# Fitting a minibinder to a helical face of TolA

The surface covered by the binder ran along a helical stretch of a putative TolA protein from Segniliparus, possibly one domain of the full protein. Nonpolar side chains there alternated with polar and charged ones. The binder was an 85-residue chain with two helices. All structures and binding outcomes described here came from computation, and none from experiment.

Target sequence: MAKADDLYLMQLELQKRTKASMQAVDQGFQAIRDEERRQADQREKRAEQEAAATPEGRARAAWDAASDPRRWGSYEDEEG

Starting binder: MKKIDKALNKLEKIREKINKKIRRAMSKTLKKAAPAAGGPPTPEGDRIYEALLKELISLSDLFLKVNKIFFFSIFILYKLRKRLN

This is the structural model for those sequences.
């Protein structure tokens, strides 16, 4: 009697199936967002390294070093 | 934003919309099944109840299939984004 009890058990099973399905999709979205963050961090790090390695980047770094107030009393470079 | 990020956002919104529609259909079918479960034990009453149970199972299977399609779509877009990077 059986029909009402069966319906209740069916409802519980349907809730389990819908929850598991939604969790699987949500995990997929989360994995993509996490990977996007990692890729963005790696691109930023690579861009910094490449910018520092260019002739313009080396010139800018040399200019910044020469202009640093902490080096006001700079001496001749050794290779004189 | 990149085109792939826009596609992912649209896909998530479409998934939520379709999931909502299917859950509403399941709820509607459950509301019909409850009175049918308590009705007279006649051959016609039993047929109506069994048809409603079959509909519930069919809607649940549809819900799983739809979410599976969206999961694979996410995976495809993820692989495409990696290839373009």
């Amino acid at each position: 009697m059986a029909k009402a009890d069966d319906l209740y058990l069916m409802q519980l099973e349907l809730q389990k199936r819908t929850k598991a399905s939604m969790q699987a999709v949500d995990q997929g979205f989360q994995a993509i967002r996490d990977e996007e963050r990692r890729q963005a961090d790696q691109r930023e790090k690579r861009a910094e390294q490449e910018a520092a390695a260019t002739p313009e980047g080396r010139a800018r770094a040399a200019w910044d070093a020469a202009s640093d107030p902490r080096r006001w009393g700079s001496y001749e470079d050794e290779e004189g | 934003m990149k085109k792939i990020d826009k596609a992912l956002n649209k896909l998530e919104k479409i998934r939520e919309k379709i999931n909502k529609k299917i859950r509403r259909a399941m709820s509607k079918t459950l509301k019909k099944a409850a009175p049918a479960a308590g009705g007279p034990p006649t051959p016609e009453g039993d047929r109506i109840y069994e048809a409603l149970l079959k509909e519930l199972i069919s809607l649940s299977d549809l819900f799983l299939k739809v979410n599976k399609i969206f999961f694979f779509s996410i995976f495809i877009l993820y692989k495409l984004r990696k290839r373009l990077n």

The starting design, which served as the first lead, could not be placed reliably on the target. Each trial made substitutions in the binder and was compared with the current lead, the best design up to that point.

## Trial 1

M26→V/F63→N was predicted to diminish binding. It shortened a side chain on the first helix and traded a ring for an amide on the second. Neither design had a dependable placement, so the comparison was uncertain.

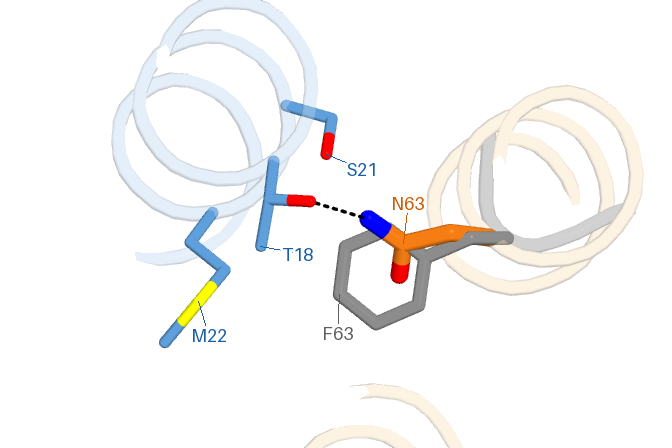
F63→N is shown near target T18, S21 and M22, with the old side chain gray, the new one orange and target residues blue. Only one of the repeated predictions is pictured each time, with dashes for its possible hydrogen bonds; some don't hold up in repeat predictions, and the text doesn't count them.

## Trial 2

Predicted binding diminished with R15→K/D46→F. The first helix kept its positive charge, while the second lost an acid. With the placement still unresolved, contacts offered no explanation.

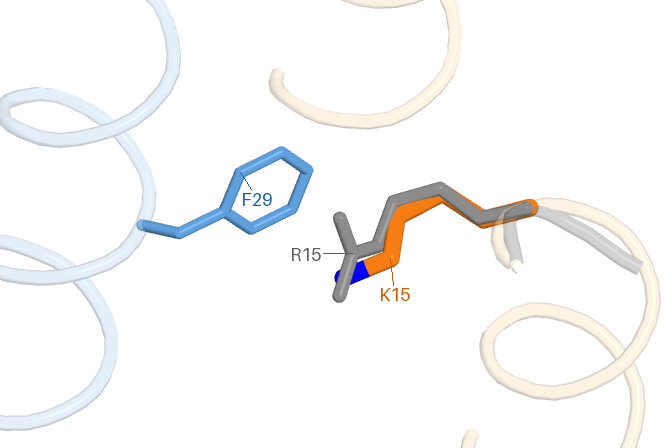
R15→K is shown near target F29, with the old binder laid onto the new pose.

## Trial 3

F71→S/I74→E was predicted to diminish binding. Two hydrophobic residues on the second helix became polar, possibly removing useful surface, but no trustworthy complex supported that inference.

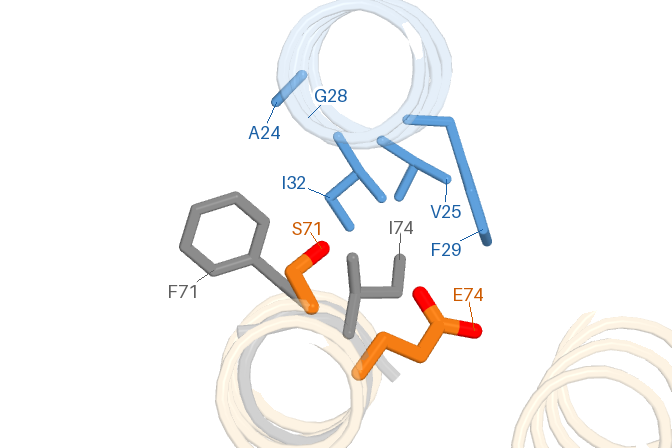
F71→S/I74→E is shown with target A24, V25, G28, F29 and I32.

## Trial 4

With L8→F/E12→F, predicted binding diminished. Adding aromatic rings to the first helix left the binder's position uncertain, and the starting design remained the current lead.

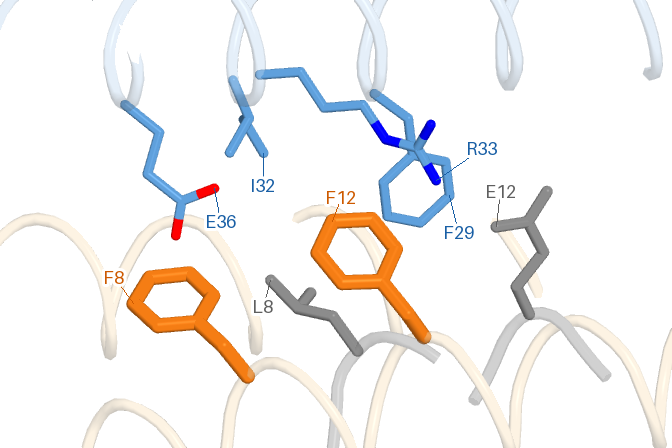
L8→F/E12→F is shown with target F29, I32, R33 and E36.

## Trial 5

Y49→F/F71→V was predicted to boost binding greatly, and became the current lead. A well-defined complex appeared, with both new residues on the second helix touching the target. F49 lay against target K3, D6 and L7, and V71 against target A24 and V25.

Losing the tyrosine hydroxyl may have eased burial, while a compact valine may have let the helices approach more closely. Neither substitution could be credited alone.

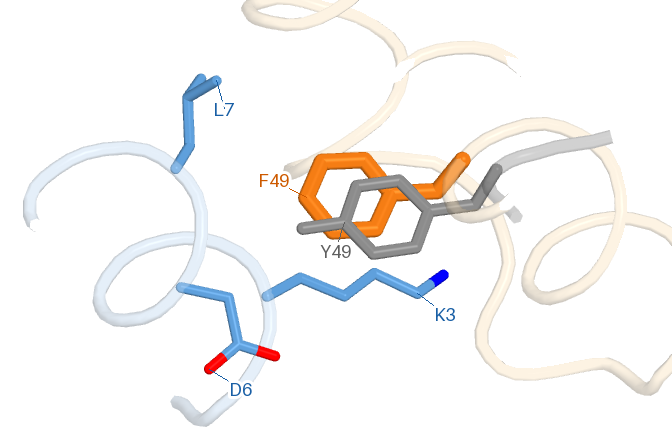
Y49→F is shown with target K3, D6 and L7.

## Trial 6

F63→R/I74→N was predicted to diminish binding. On the second helix, F63 had covered target T18 and M22; arginine hydrogen-bonded to T18 but left M22. I74 had met target G28 and F29, whereas asparagine kept only F29. The binder also shifted. The new hydrogen bond apparently did not repay the lost nonpolar contact.

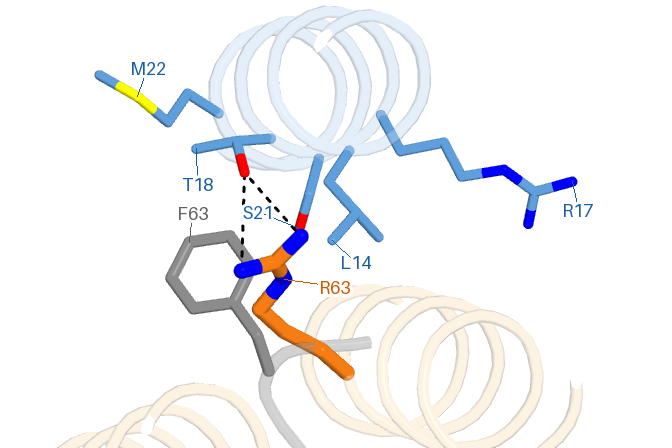
F63→R is shown with target L14, R17, T18, S21 and M22.

## Trial 7

A predicted boost in binding followed D5→M/R81→L, which became the current lead. D5, on the first helix, had sat close to the like charge of target E36, while R81, on the second, had formed a salt bridge with it. Neither replacement made steady target contact.

Elsewhere, binder Y78 gained a hydrogen bond to E36, and binder F75 met target G28 and I32. Relief of repulsion, together with these contacts, may have outweighed the lost bridge.

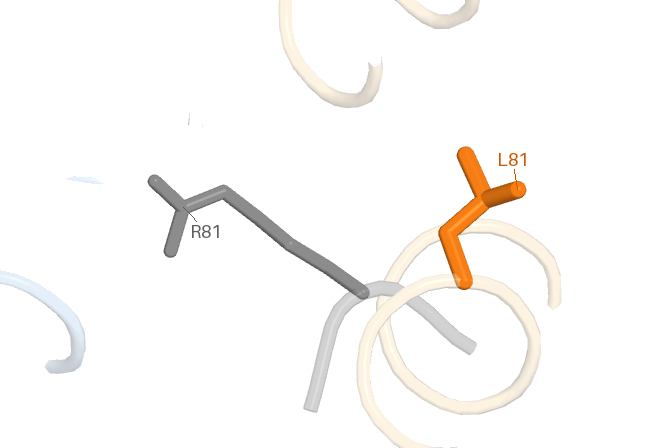
R81→L is shown with the old binder laid onto the new pose and no target residue close enough to draw.

## Trial 8

F49→E/N67→L was predicted to diminish binding sharply, and the complex lost its definition. F49 had rested on target K3, D6 and L7. N67, midway along the second helix, had hydrogen-bonded to target S21 and touched V25. An acid would plausibly clash in charge with D6, and leucine could not make that hydrogen bond; either might have been responsible.

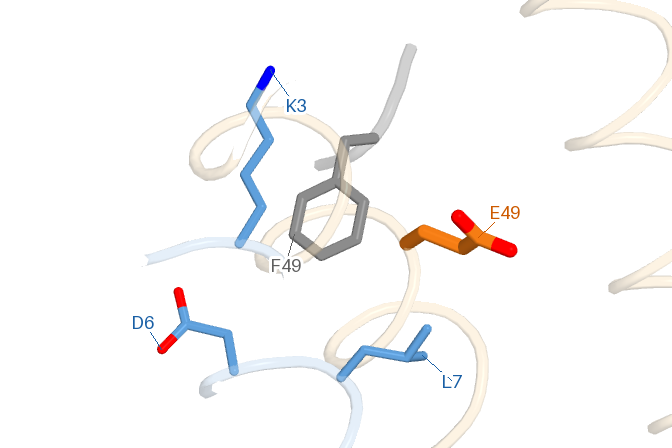
F49→E is shown with target K3, D6 and L7, the variant laid onto the earlier design's pose.

## Trial 9

E50→S/I74→A left predicted binding essentially unchanged and was not kept. Position 50, on the second helix, had no steady target contact in either form. I74 had touched target G28 and I32, whereas alanine met F29, as binder V71 now did too. Position 74 thus seemed to tolerate a smaller nonpolar residue.

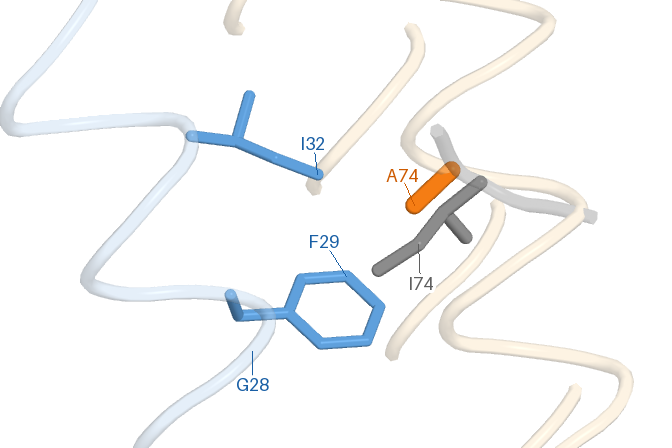
I74→A is shown with target G28, F29 and I32.

## Trial 10

Binding was predicted to diminish steeply with L8→F/L53→V. L8 had contacted target I32, and L53, on the second helix, target M10. The variant could no longer be placed reliably. The ring may have crowded its site, or the shorter valine may have fallen short of M10.

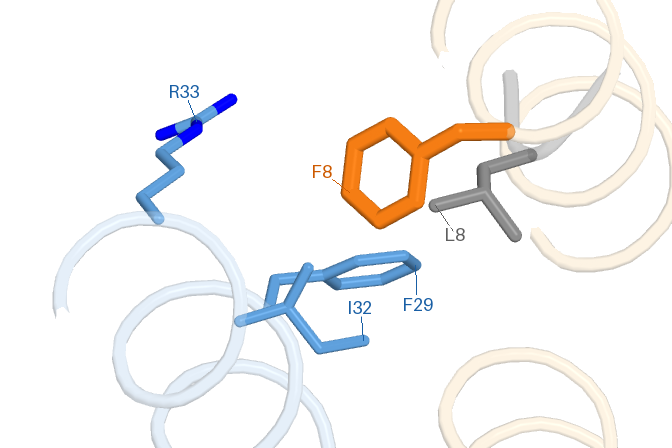
L8→F is shown with target F29, I32 and R33.

## Trial 11

M1→Y/F63→M was predicted to diminish binding greatly, leaving no dependable complex. Binder M1, at the chain's tip, had only grazed target E36, while F63 had spanned target T18, S21 and M22. Losing that broad ring seemed the likelier cause, although it was not tested separately.

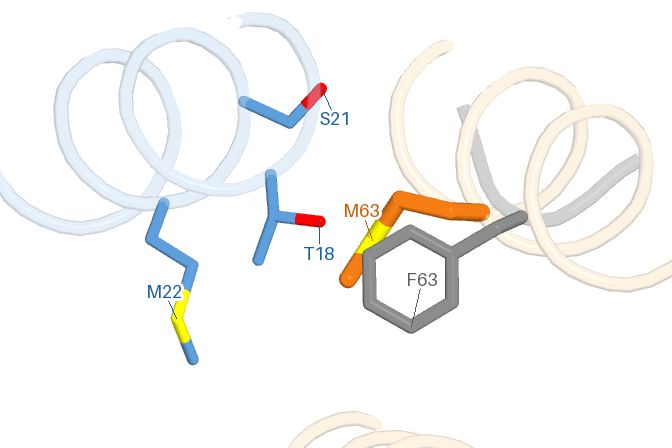
F63→M is shown with target T18, S21 and M22.

## Trial 12

For A36→N/L56→F, predicted binding diminished substantially. Position 36, on the first helix, lost its faint contact with target K3. On the second helix, L56 had lain against target L14, but phenylalanine met the polar Q11 and Q15 instead. Binder A33 and F49 also left target L7, suggesting that the larger ring disturbed the neighboring fit.

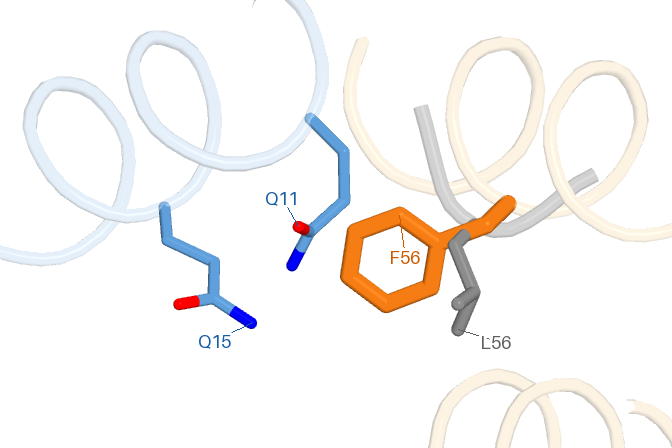
L56→F is shown with target Q11 and Q15, the old binder laid onto the new pose.

## Trial 13

M1→K/P41→M was predicted to diminish binding. The lysine turned a glancing contact with target E36 into a salt bridge, but also approached the positive target R43. Position 41, in the connecting loop, only brushed target K3 before and after. Repulsion, or losing proline's rigidity, may have outweighed the bridge.

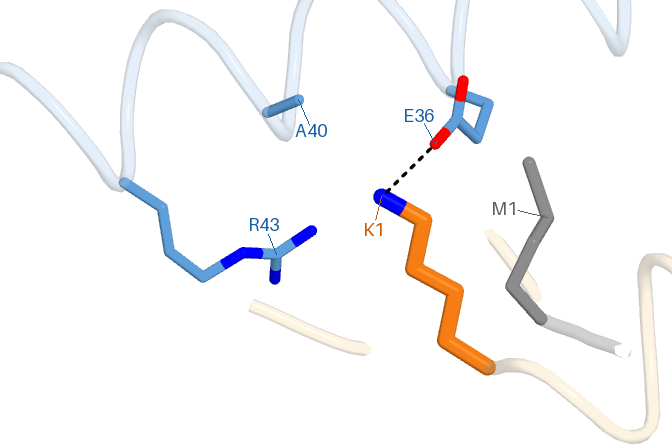
M1→K is shown with target E36, A40 and R43.

## Trial 14

The pair A33→I/F63→A was predicted to diminish binding. Position 33, on the first helix, touched target L7 either way. Alanine at 63 scarcely reached target T18 and gave up S21 and M22, again suggesting that the ring was useful.

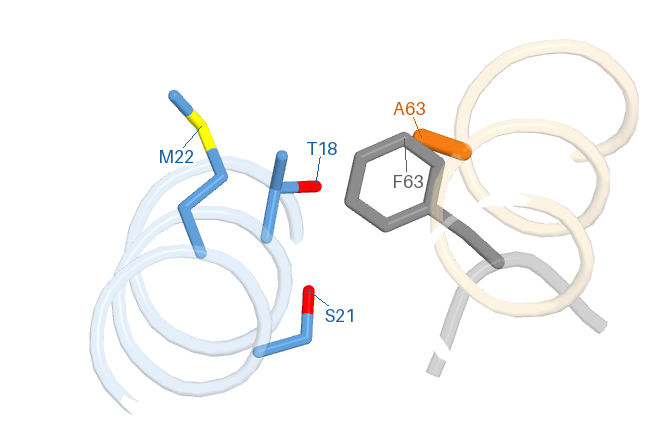
F63→A is shown with target T18, S21 and M22.

## Trial 15

R23→E/L53→M was predicted to boost binding and became the current lead. Position 23, on the first helix, remained peripheral, skimming target T18 and now M22. L53 had touched only target M10, whereas methionine also reached D6 and L7. Its longer, flexible chain plausibly filled this patch better, though the charge reversal at 23 may have contributed.

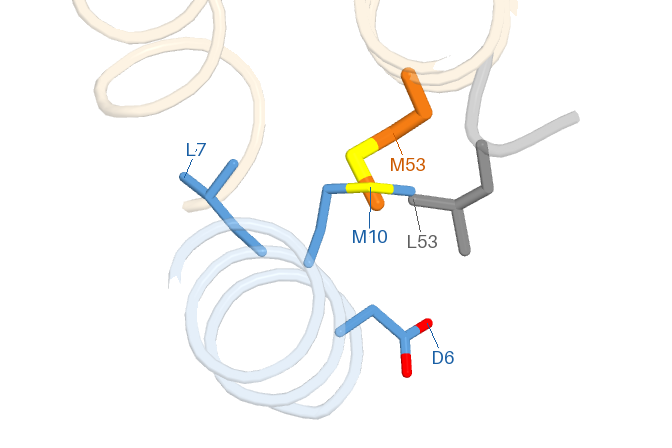
L53→M is shown with target D6, L7 and M10.

## Trial 16

Predicted binding diminished with N19→V/L64→W. On the first helix, valine firmed up a light contact with target M22. On the second, L64 had rested against target R17, but tryptophan only skimmed R17 and S21. The bulky ring may have fitted this spot poorly.

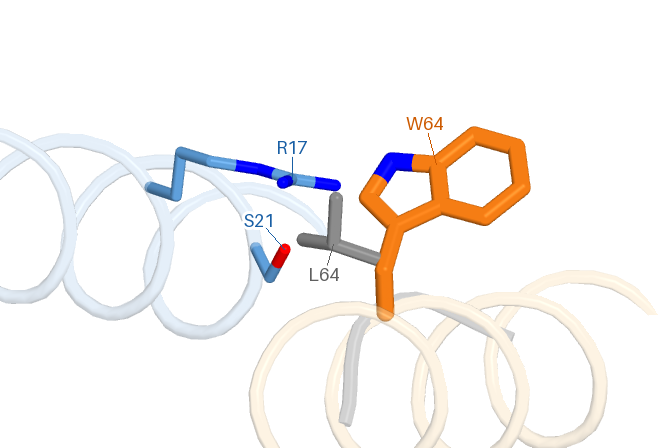
L64→W is shown with target R17 and S21.

## Trial 17

S60→L/Y78→H was predicted to boost binding, and both second-helix substitutions were kept. S60 had hydrogen-bonded to target R17; leucine instead lay against R17 and L14. Histidine retained tyrosine's contacts with target A31, I32 and E35.

Binder D61 lost its salt bridge to R17, while binder L30 gained target L14 and binder M26 gained target T18. Better burial around L14 may have outweighed the polar losses, although the substitutions were not separated.

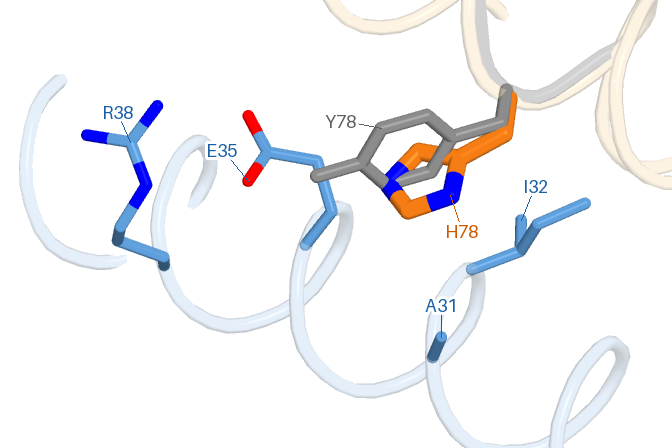
Y78→H is shown with target A31, I32, E35 and R38.

## The resulting design

The best design came from trial 17 and carried D5→M/R23→E/Y49→F/L53→M/S60→L/F71→V/Y78→H/R81→L. It had a confidently modelled interface and was predicted to bind far better than the start.

Final binder: MKKIMKALNKLEKIREKINKKIERAMSKTLKKAAPAAGGPPTPEGDRIFEALMKELISLLDLFLKVNKIFVFSIFILHKLLKRLN

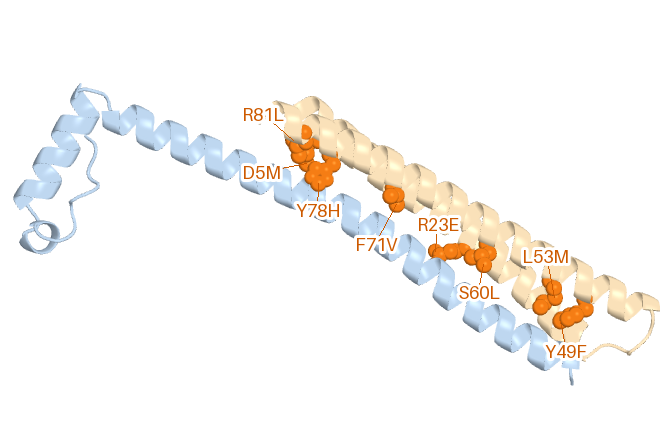
The whole final complex is shown with the target pale blue, the binder pale orange and side chains that differ from the start as orange spheres.

## What this target wants from a binder

The predictions favored a long, mostly nonpolar strip on the binder's second helix, though paired substitutions left each position's preference an inference. F49, M53, L56 and L60 covered target L7, M10 and L14 with a ring followed by flexible aliphatic chains. Phenylalanine at 63 spanned target T18, S21 and M22, and every variant replacing it fared worse. Beyond it, compact V71 met target A24 and V25, nonpolar I74 met G28, F29 and I32, and the H78 ring lay against A31, I32 and E35.

Polar partners complemented that strip in the final model. Binder N67 hydrogen-bonded to target S21, and binder D46, E12 and R15 formed salt bridges with target K3, R33 and D26, respectively.

The predictions argued against bulky aromatics at binder positions 8, 56 and 64, a short branched residue at 53, polar residues at 74, and acids at 5 and 49, near target E36 and D6. They did not favor gaining a hydrogen bond or salt bridge at the cost of close nonpolar fit or a new like-charge neighbor.